The target is a BolA family transcriptional regulator from Pseudomonadota.

Target sequence: MSTPVIADMRSALESALAPRSLEIIDDSARHVGHTGARGGGHFRVTLVAEAFRGRSQLERHRLVYAALAPLMSGAVHAVNIIARAPDESV

Starting nanobody, numbered sequentially along the chain: DVQLVESGGGLVQPGGSLRLSCAASESISSIKGLAWYRQGPGEQRELVAVIIFTSFTMYADSVKGRFTISRDNAKNMVYLLMSNLRPEDTAVYYCNRVGRRPWGQGTQVTVSS

Predicted starting complex, target first:
């Protein structure tokens, strides 16, 4: 399992964005056959953060990728991001 | 918690410039996300500028192109360079880690003719 990678991702996101909630799921099984060629896992990241208030989805994704940048050259290949501000309903 | 103290505010005419400083009580080298916030009269606190690591920056649309955030880890400082100031920039400005509530007194910026 990718537990050490998830711990690293959680630490990076918490230190950069201080999200109010953060869920990270290893989604690599849904992408079987492509992970080995690209050398990393596929993750689904769901988070709520004040930093997202008033920002577009593109900007929110850029913040998340900036926080994860040290991991994106190795253990983290792809990230599906669900990013909400605290006052947003589903 | 690292204590962050803002300074450099003041009264300035529209079109003017100011540089705000934020001095940390401890090393900020391990803090990945730092930000400036502001709160105008009767308004909610707004995230104005973010710096992640040493070089990724992002700004509120209202200040993009006019404000620049930077950090100096060796001096434990965060800066906000504000140029082409407008009356709407009048607010108390706060520095803190991204996502944390500002806890200092902030520094007042007043833009008035």
């Amino acid at each position: 399992m990718s537990t050490p990678v998830i711990a690293d991702m959680r630490s990076a996101l918490e230190s950069a964005l201080a999200p109010r909630s953060l869920e990270i799921i290893d989604d690599s099984a849904r992408h079987v056959g492509h992970t080995g060629a690209r050398g990393g896992g596929h993750f689904r990241v769901t988070l709520v953060a004040e930093a997202f208030r008033g920002r577009s989805q593109l900007e929110r994704h850029r913040l998340v990728y900036a926080a994860l940048a040290p991991l994106m050259s190795g253990a983290v290949h792809a990230v599906n991001i669900i990013a909400r501000a605290p006052d947003e309903s589903v | 918690d690292v204590q962050l103290v803002e300074s450099g505010g003041g009264l300035v005419q529209p079109g003017g410039s100011l540089r705000l400083s934020c001095a940390a009580s401890e090393s900020i080298s391990s803090i990945k996300g730092l930000a400036w916030y502001r709160q105008g009269p009767g308004e909610q606190r707004e995230l104005v500028a973010v710096i992640i690591f040493t070089s990724f920056t992002m700004y509120a649309d209202s200040v993009k192109g006019r404000f620049t955030i930077s950090r100096d880890n060796a001096k434990n400082m965060v800066y906000l360079l504000m140029s082409n100031l407008r009356p709407e920039d009048t607010a108390v400005y706060y520095c803190n880690r991204v996502g944390r509530r500002p806890w200092g007194q902030g520094t007042q910026v007043t833009v008035s003719s």

All structures and binding outcomes here are computed predictions, with no experiment behind them.

Versus the starting design, M58L is predicted to bind worse. The binder's M58, in CDR2, lies against target residues R55, E59, R62 and L63, whereas the leucine variant cannot be placed reliably on the target. Leucine is also hydrophobic, but its shorter, branched side chain may follow this surface less well than flexible methionine. The starting sequence remains the working design.

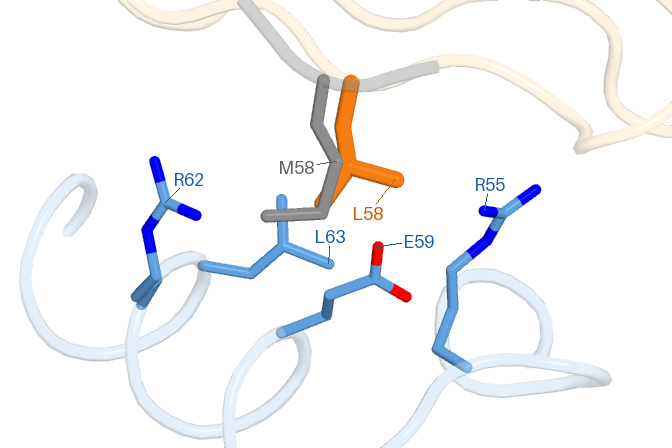
M58L beside target R55, E59, R62 and L63, with the old side chain in gray, the new one in orange and target residues in blue. In every panel, a dashed line is a polar contact in that particular model; a bond that most other predictions lack is treated as absent in the text.

Introducing G33L and M58F into the binder sharply lowers its predicted affinity. G33, in CDR1, only grazes target S15 and A16, so leucine adds bulk where there may be little room, while phenylalanine puts a rigid ring in methionine's place. No dependable binding mode emerges, and the loss cannot be assigned to either replacement alone.

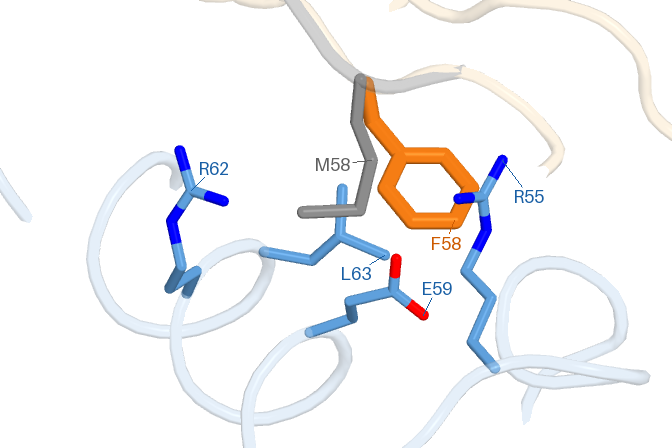
M58F, with the variant overlaid on the earlier pose, near target R55, E59, R62 and L63.

Against the target, the variant with G33Y and F56M is expected to perform far worse than the working design. The binder's F56, in CDR2, rests on R62, L63 and A66 of a target helix. This step gives up that flat aromatic surface and adds a large ring at position 33. Either could be responsible, and the variant's placement is too uncertain to tell.

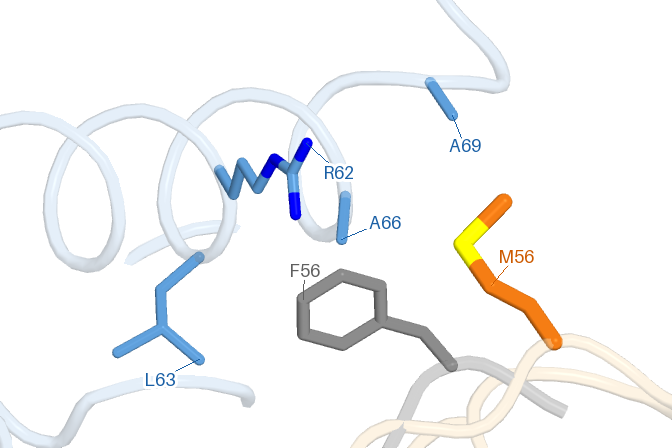
F56M beside target R62, L63, A66 and A69.

Think of F53G with M58N as a large downgrade to predicted binding. The binder's F53, also in CDR2, covers target A66, A67 and P70. Glycine removes that cover, and asparagine makes position 58 shorter and more polar. The model finds no convincing complex, plausibly because nonpolar contact is withdrawn at two places together.

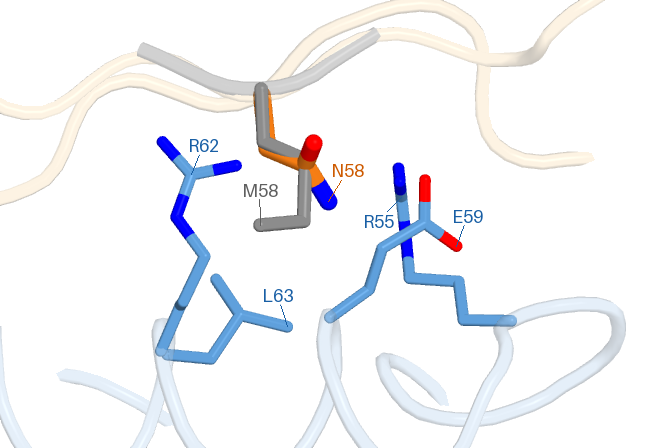
M58N, with the variant superimposed on the earlier pose, near target R55, E59, R62 and L63.

Versus the working design, R101E is predicted to bind better. Neither arginine nor glutamate makes lasting contact with the target from this CDR3 position, and the differences appear elsewhere. The backbones of binder K32 and G33 gain hydrogen bonds to the backbone of target S15, and binder V98 reaches target A51, while binder I52 leaves target A16. The charge reversal may help indirectly by changing how the loops sit. R101E joins the working design.

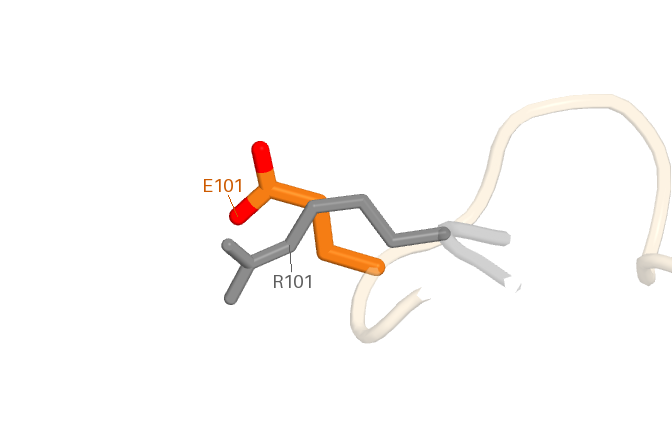
R101E, with no target residue near enough to be drawn.

Introducing S30I and F53Y raises the binder's predicted affinity. At position 53, tyrosine keeps the ring against target A67 and P70 and adds a hydrogen bond to the backbone of A67. In CDR1, S30 only brushes target S15, and I30 has no persistent partner. The new hydrogen bond is the likelier explanation, since backbone offers a polar partner amid these nonpolar side chains, but the step does not separate the replacements. Both are carried forward.

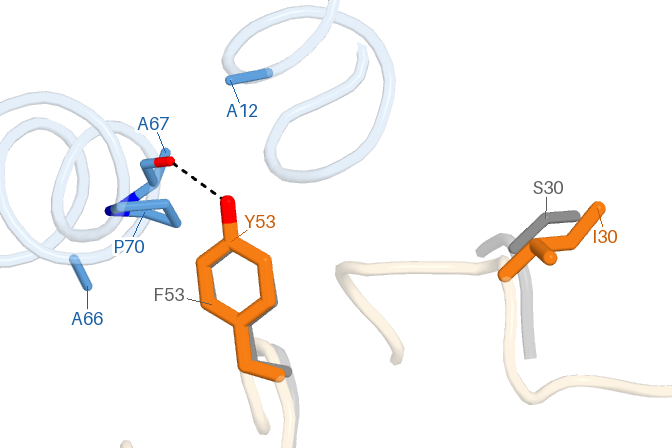
F53Y and S30I, shown with target A12, A66, A67 and P70.

The variant with Y53G and F56W performs far worse than the working design in the prediction. Glycine loses both the hydrogen bond to target A67 and the packing against A67 and P70. W56 meets the same target residues as F56, namely R62, L63 and A66. This points toward the missing tyrosine, although a cost from the larger tryptophan cannot be excluded.

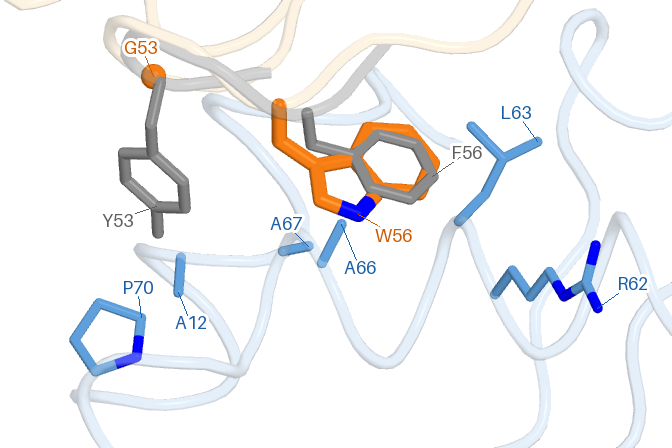
F56W and Y53G, shown with target R62, L63, A66, A67 and P70.

V98G amounts to a downgrade in predicted binding. The binder's V98, in CDR3, sits against target L17 and A51, whereas glycine only skims L17, A18 and E50. Elsewhere, binder K32 gains a backbone hydrogen bond to target S15, and framework L47 meets target A51. These gains apparently do not make up for valine's fit against a small hydrophobic patch.

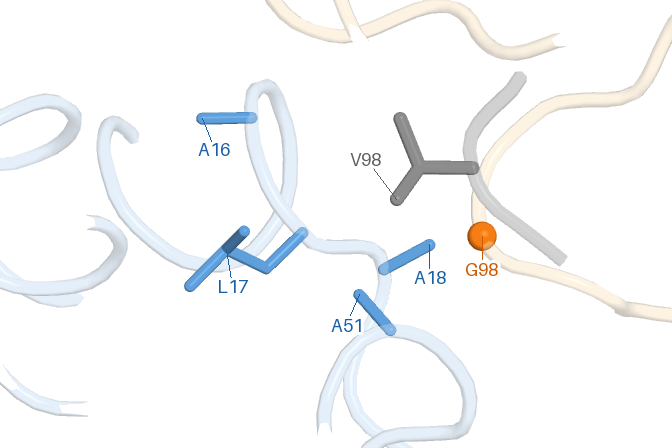
V98G beside target A16, L17, A18 and A51.

Compared with the working design, K32Q with G33S is predicted to bind far worse. The binder's K32 lies along target S15 and A16, and glutamine retains only S15. S33 touches target A16 and hydrogen bonds to its backbone, replacing glycine's backbone bond with S15. Binder R100 also gains a hydrogen bond to the backbone of target E14, while V98 loses target A51. New hydrogen bonds evidently need not improve an interface when they come at the expense of existing contacts, though each replacement's share is unknown.

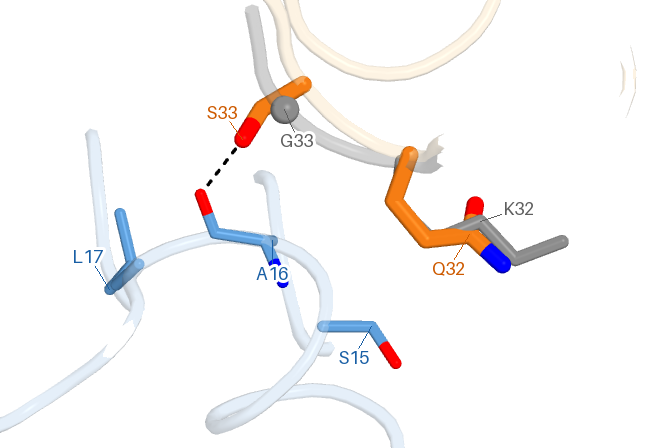
K32Q and G33S beside target S15, A16 and L17.

Introducing I52M greatly lowers the computed affinity. The binder's I52, in CDR2, rests on target A66, but the methionine variant docks differently, with M52 against target A12. Compact, branched isoleucine may help seat the loop in a way that the longer methionine does not.

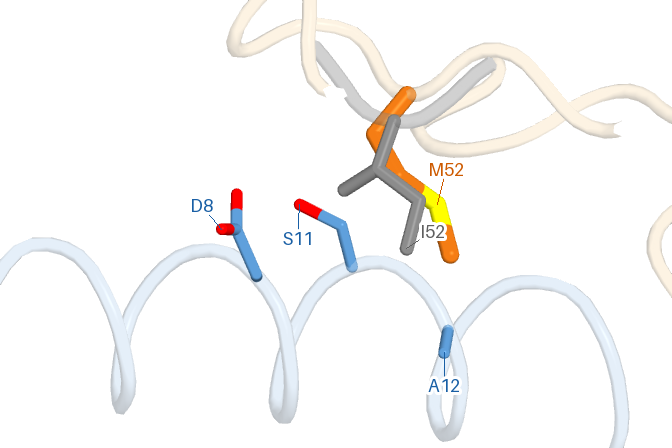
I52M, with the old binder overlaid on the new pose, near target D8, S11 and A12.

Against the target, the G33K variant is expected to perform far worse than the working design. The backbone of binder G33 hydrogen bonds to that of target S15, and with lysine there the complex has no reliable arrangement. So close an approach probably leaves little space for a long, charged side chain. This fits the paired steps involving leucine, tyrosine and serine, and here the loss belongs to position 33 alone.

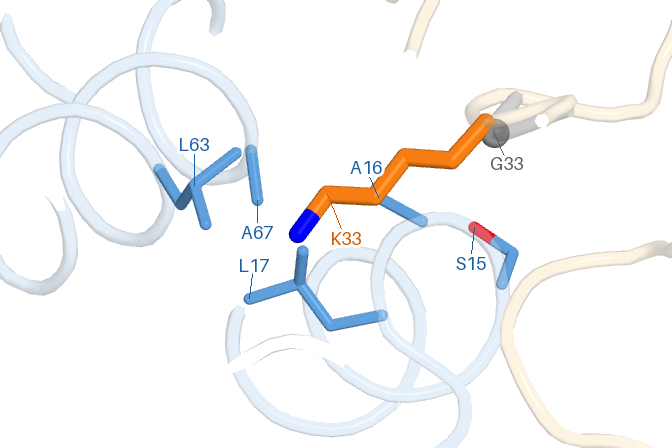
G33K, with the variant overlaid on the earlier pose, near target S15, A16, L17, L63 and A67.

Think of Y53W as roughly neutral for predicted binding. Tryptophan preserves the packing against target A67 and P70 and hydrogen bonds to the backbone of A66 as well as A67, while binder F56 loses contact with target L63. Another aromatic ring bearing a hydrogen bond donor seems able to do tyrosine's job. With no clear gain, the working design keeps Y53.

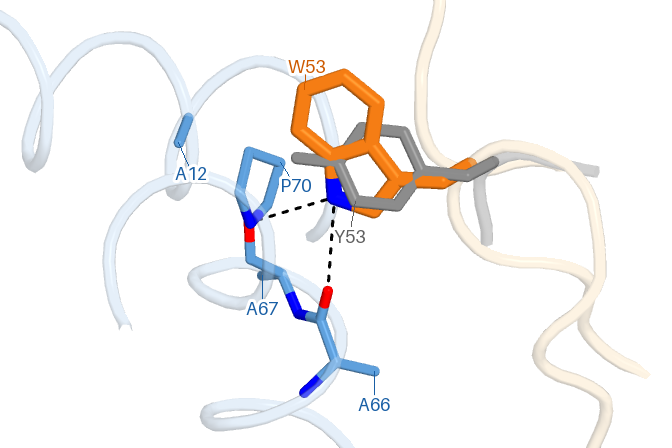
Y53W beside target A12, A66, A67 and P70.

Versus the working design, G99N is predicted to bind far worse. The binder's G99, in CDR3, makes only glancing contact with target E50, and the asparagine variant cannot be positioned with confidence. That faint contact does not explain so large a loss. The loop may need glycine's small size or its freedom to adopt unusual backbone angles.

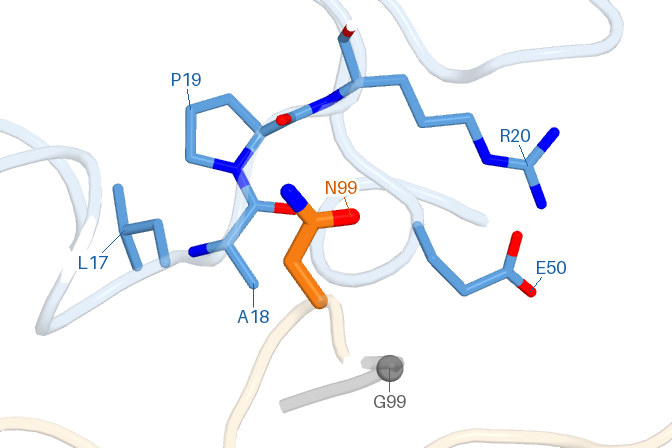
G99N, with the variant superimposed on the earlier pose, near target L17, A18, P19, R20 and E50.

Introducing M58Y lowers the binder's modelled affinity. In the working design, M58 lies against target E59, R62 and L63. Tyrosine hydrogen bonds to R55 and E59 and packs against both of them and L63, but no longer against R62. Taken with M58L, this suggests that the fit of a flexible, unbranched chain matters more here than added polar contacts or hydrophobicity alone.

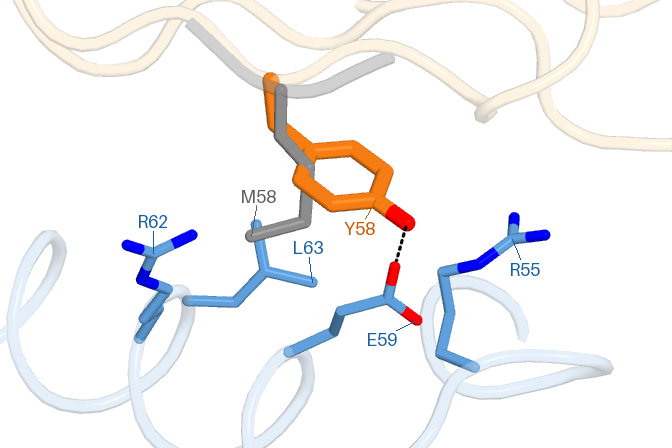
M58Y beside target R55, E59, R62 and L63.

The Y53I variant is expected to perform far worse against the target than the working design. Isoleucine still touches target P70 but loses both the packing and the hydrogen bond at A67. Binder I52 regains contact with target A16, apparently to little benefit. Position 53 seems to need the reach and broad face of an aromatic ring, which phenylalanine, tyrosine and tryptophan all supply.

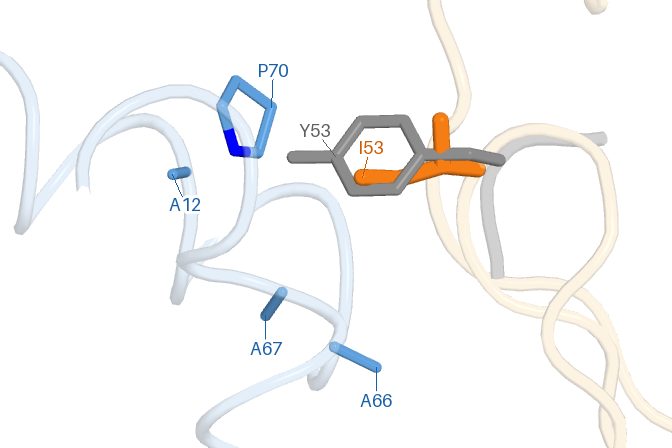
Y53I beside target A12, A66, A67 and P70.

V98K is a large downgrade to predicted binding. Valine's nonpolar contact with target L17 and A51 gives way to a variant with no trustworthy placement. Lysine is probably too long for this patch, and its charge would be costly to bury there. Together with V98G, this argues for a compact hydrophobic side chain.

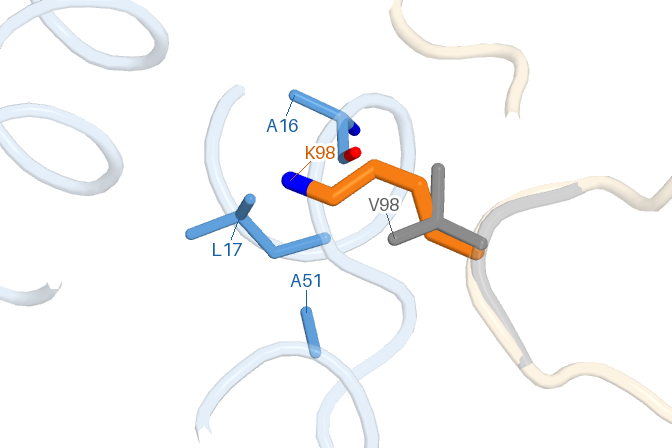
V98K, with the variant overlaid on the earlier pose, near target A16, L17 and A51.

The best design overall carries S30I, F53Y and R101E. It is predicted to bind far better than the starting nanobody, with moderate confidence in the modelled interface.

Final sequence: DVQLVESGGGLVQPGGSLRLSCAASESISIIKGLAWYRQGPGEQRELVAVIIYTSFTMYADSVKGRFTISRDNAKNMVYLLMSNLRPEDTAVYYCNRVGREPWGQGTQVTVSS

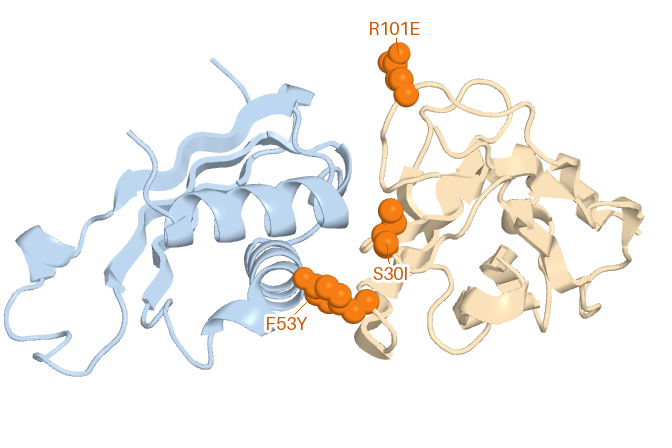
The whole final complex, with the target in pale blue, the binder in pale orange and the side chains changed by S30I, F53Y and R101E as orange spheres.

The predictions favor a binder that lays CDR2 along the target's helical surface from E59 to P70. Binder position 53 does best with an aromatic ring that covers target A67 and P70 and can hydrogen bond to the backbone, with tyrosine and tryptophan about equal. Compact I52 suits target A66, and flexible M58 suits E59, R62 and L63. F56 spans target R62, L63 and A66 and is reasonable to keep, although it is never replaced on its own.

On the neighboring surface, the predictions favor glycine at binder position 33 for backbone pairing with target S15, with K32 alongside S15 and A16. In CDR3 they favor a small hydrophobic V98 against target L17 and A51, glycine at 99, and glutamate over arginine at 101, despite its lack of steady contact. The remaining contacts are untested: binder Y37 meets target E50, Y59 makes a backbone hydrogen bond to target R55, and K64 forms a salt bridge with target E59, which also lies near the like charge of binder D61.

The changes to avoid, by these predictions, are adding side chains at binder positions 33 or 99, removing the ring at 53, lengthening 52, and stripping or charging 98. Extra hydrogen bonds look worthwhile only where the existing packing is preserved.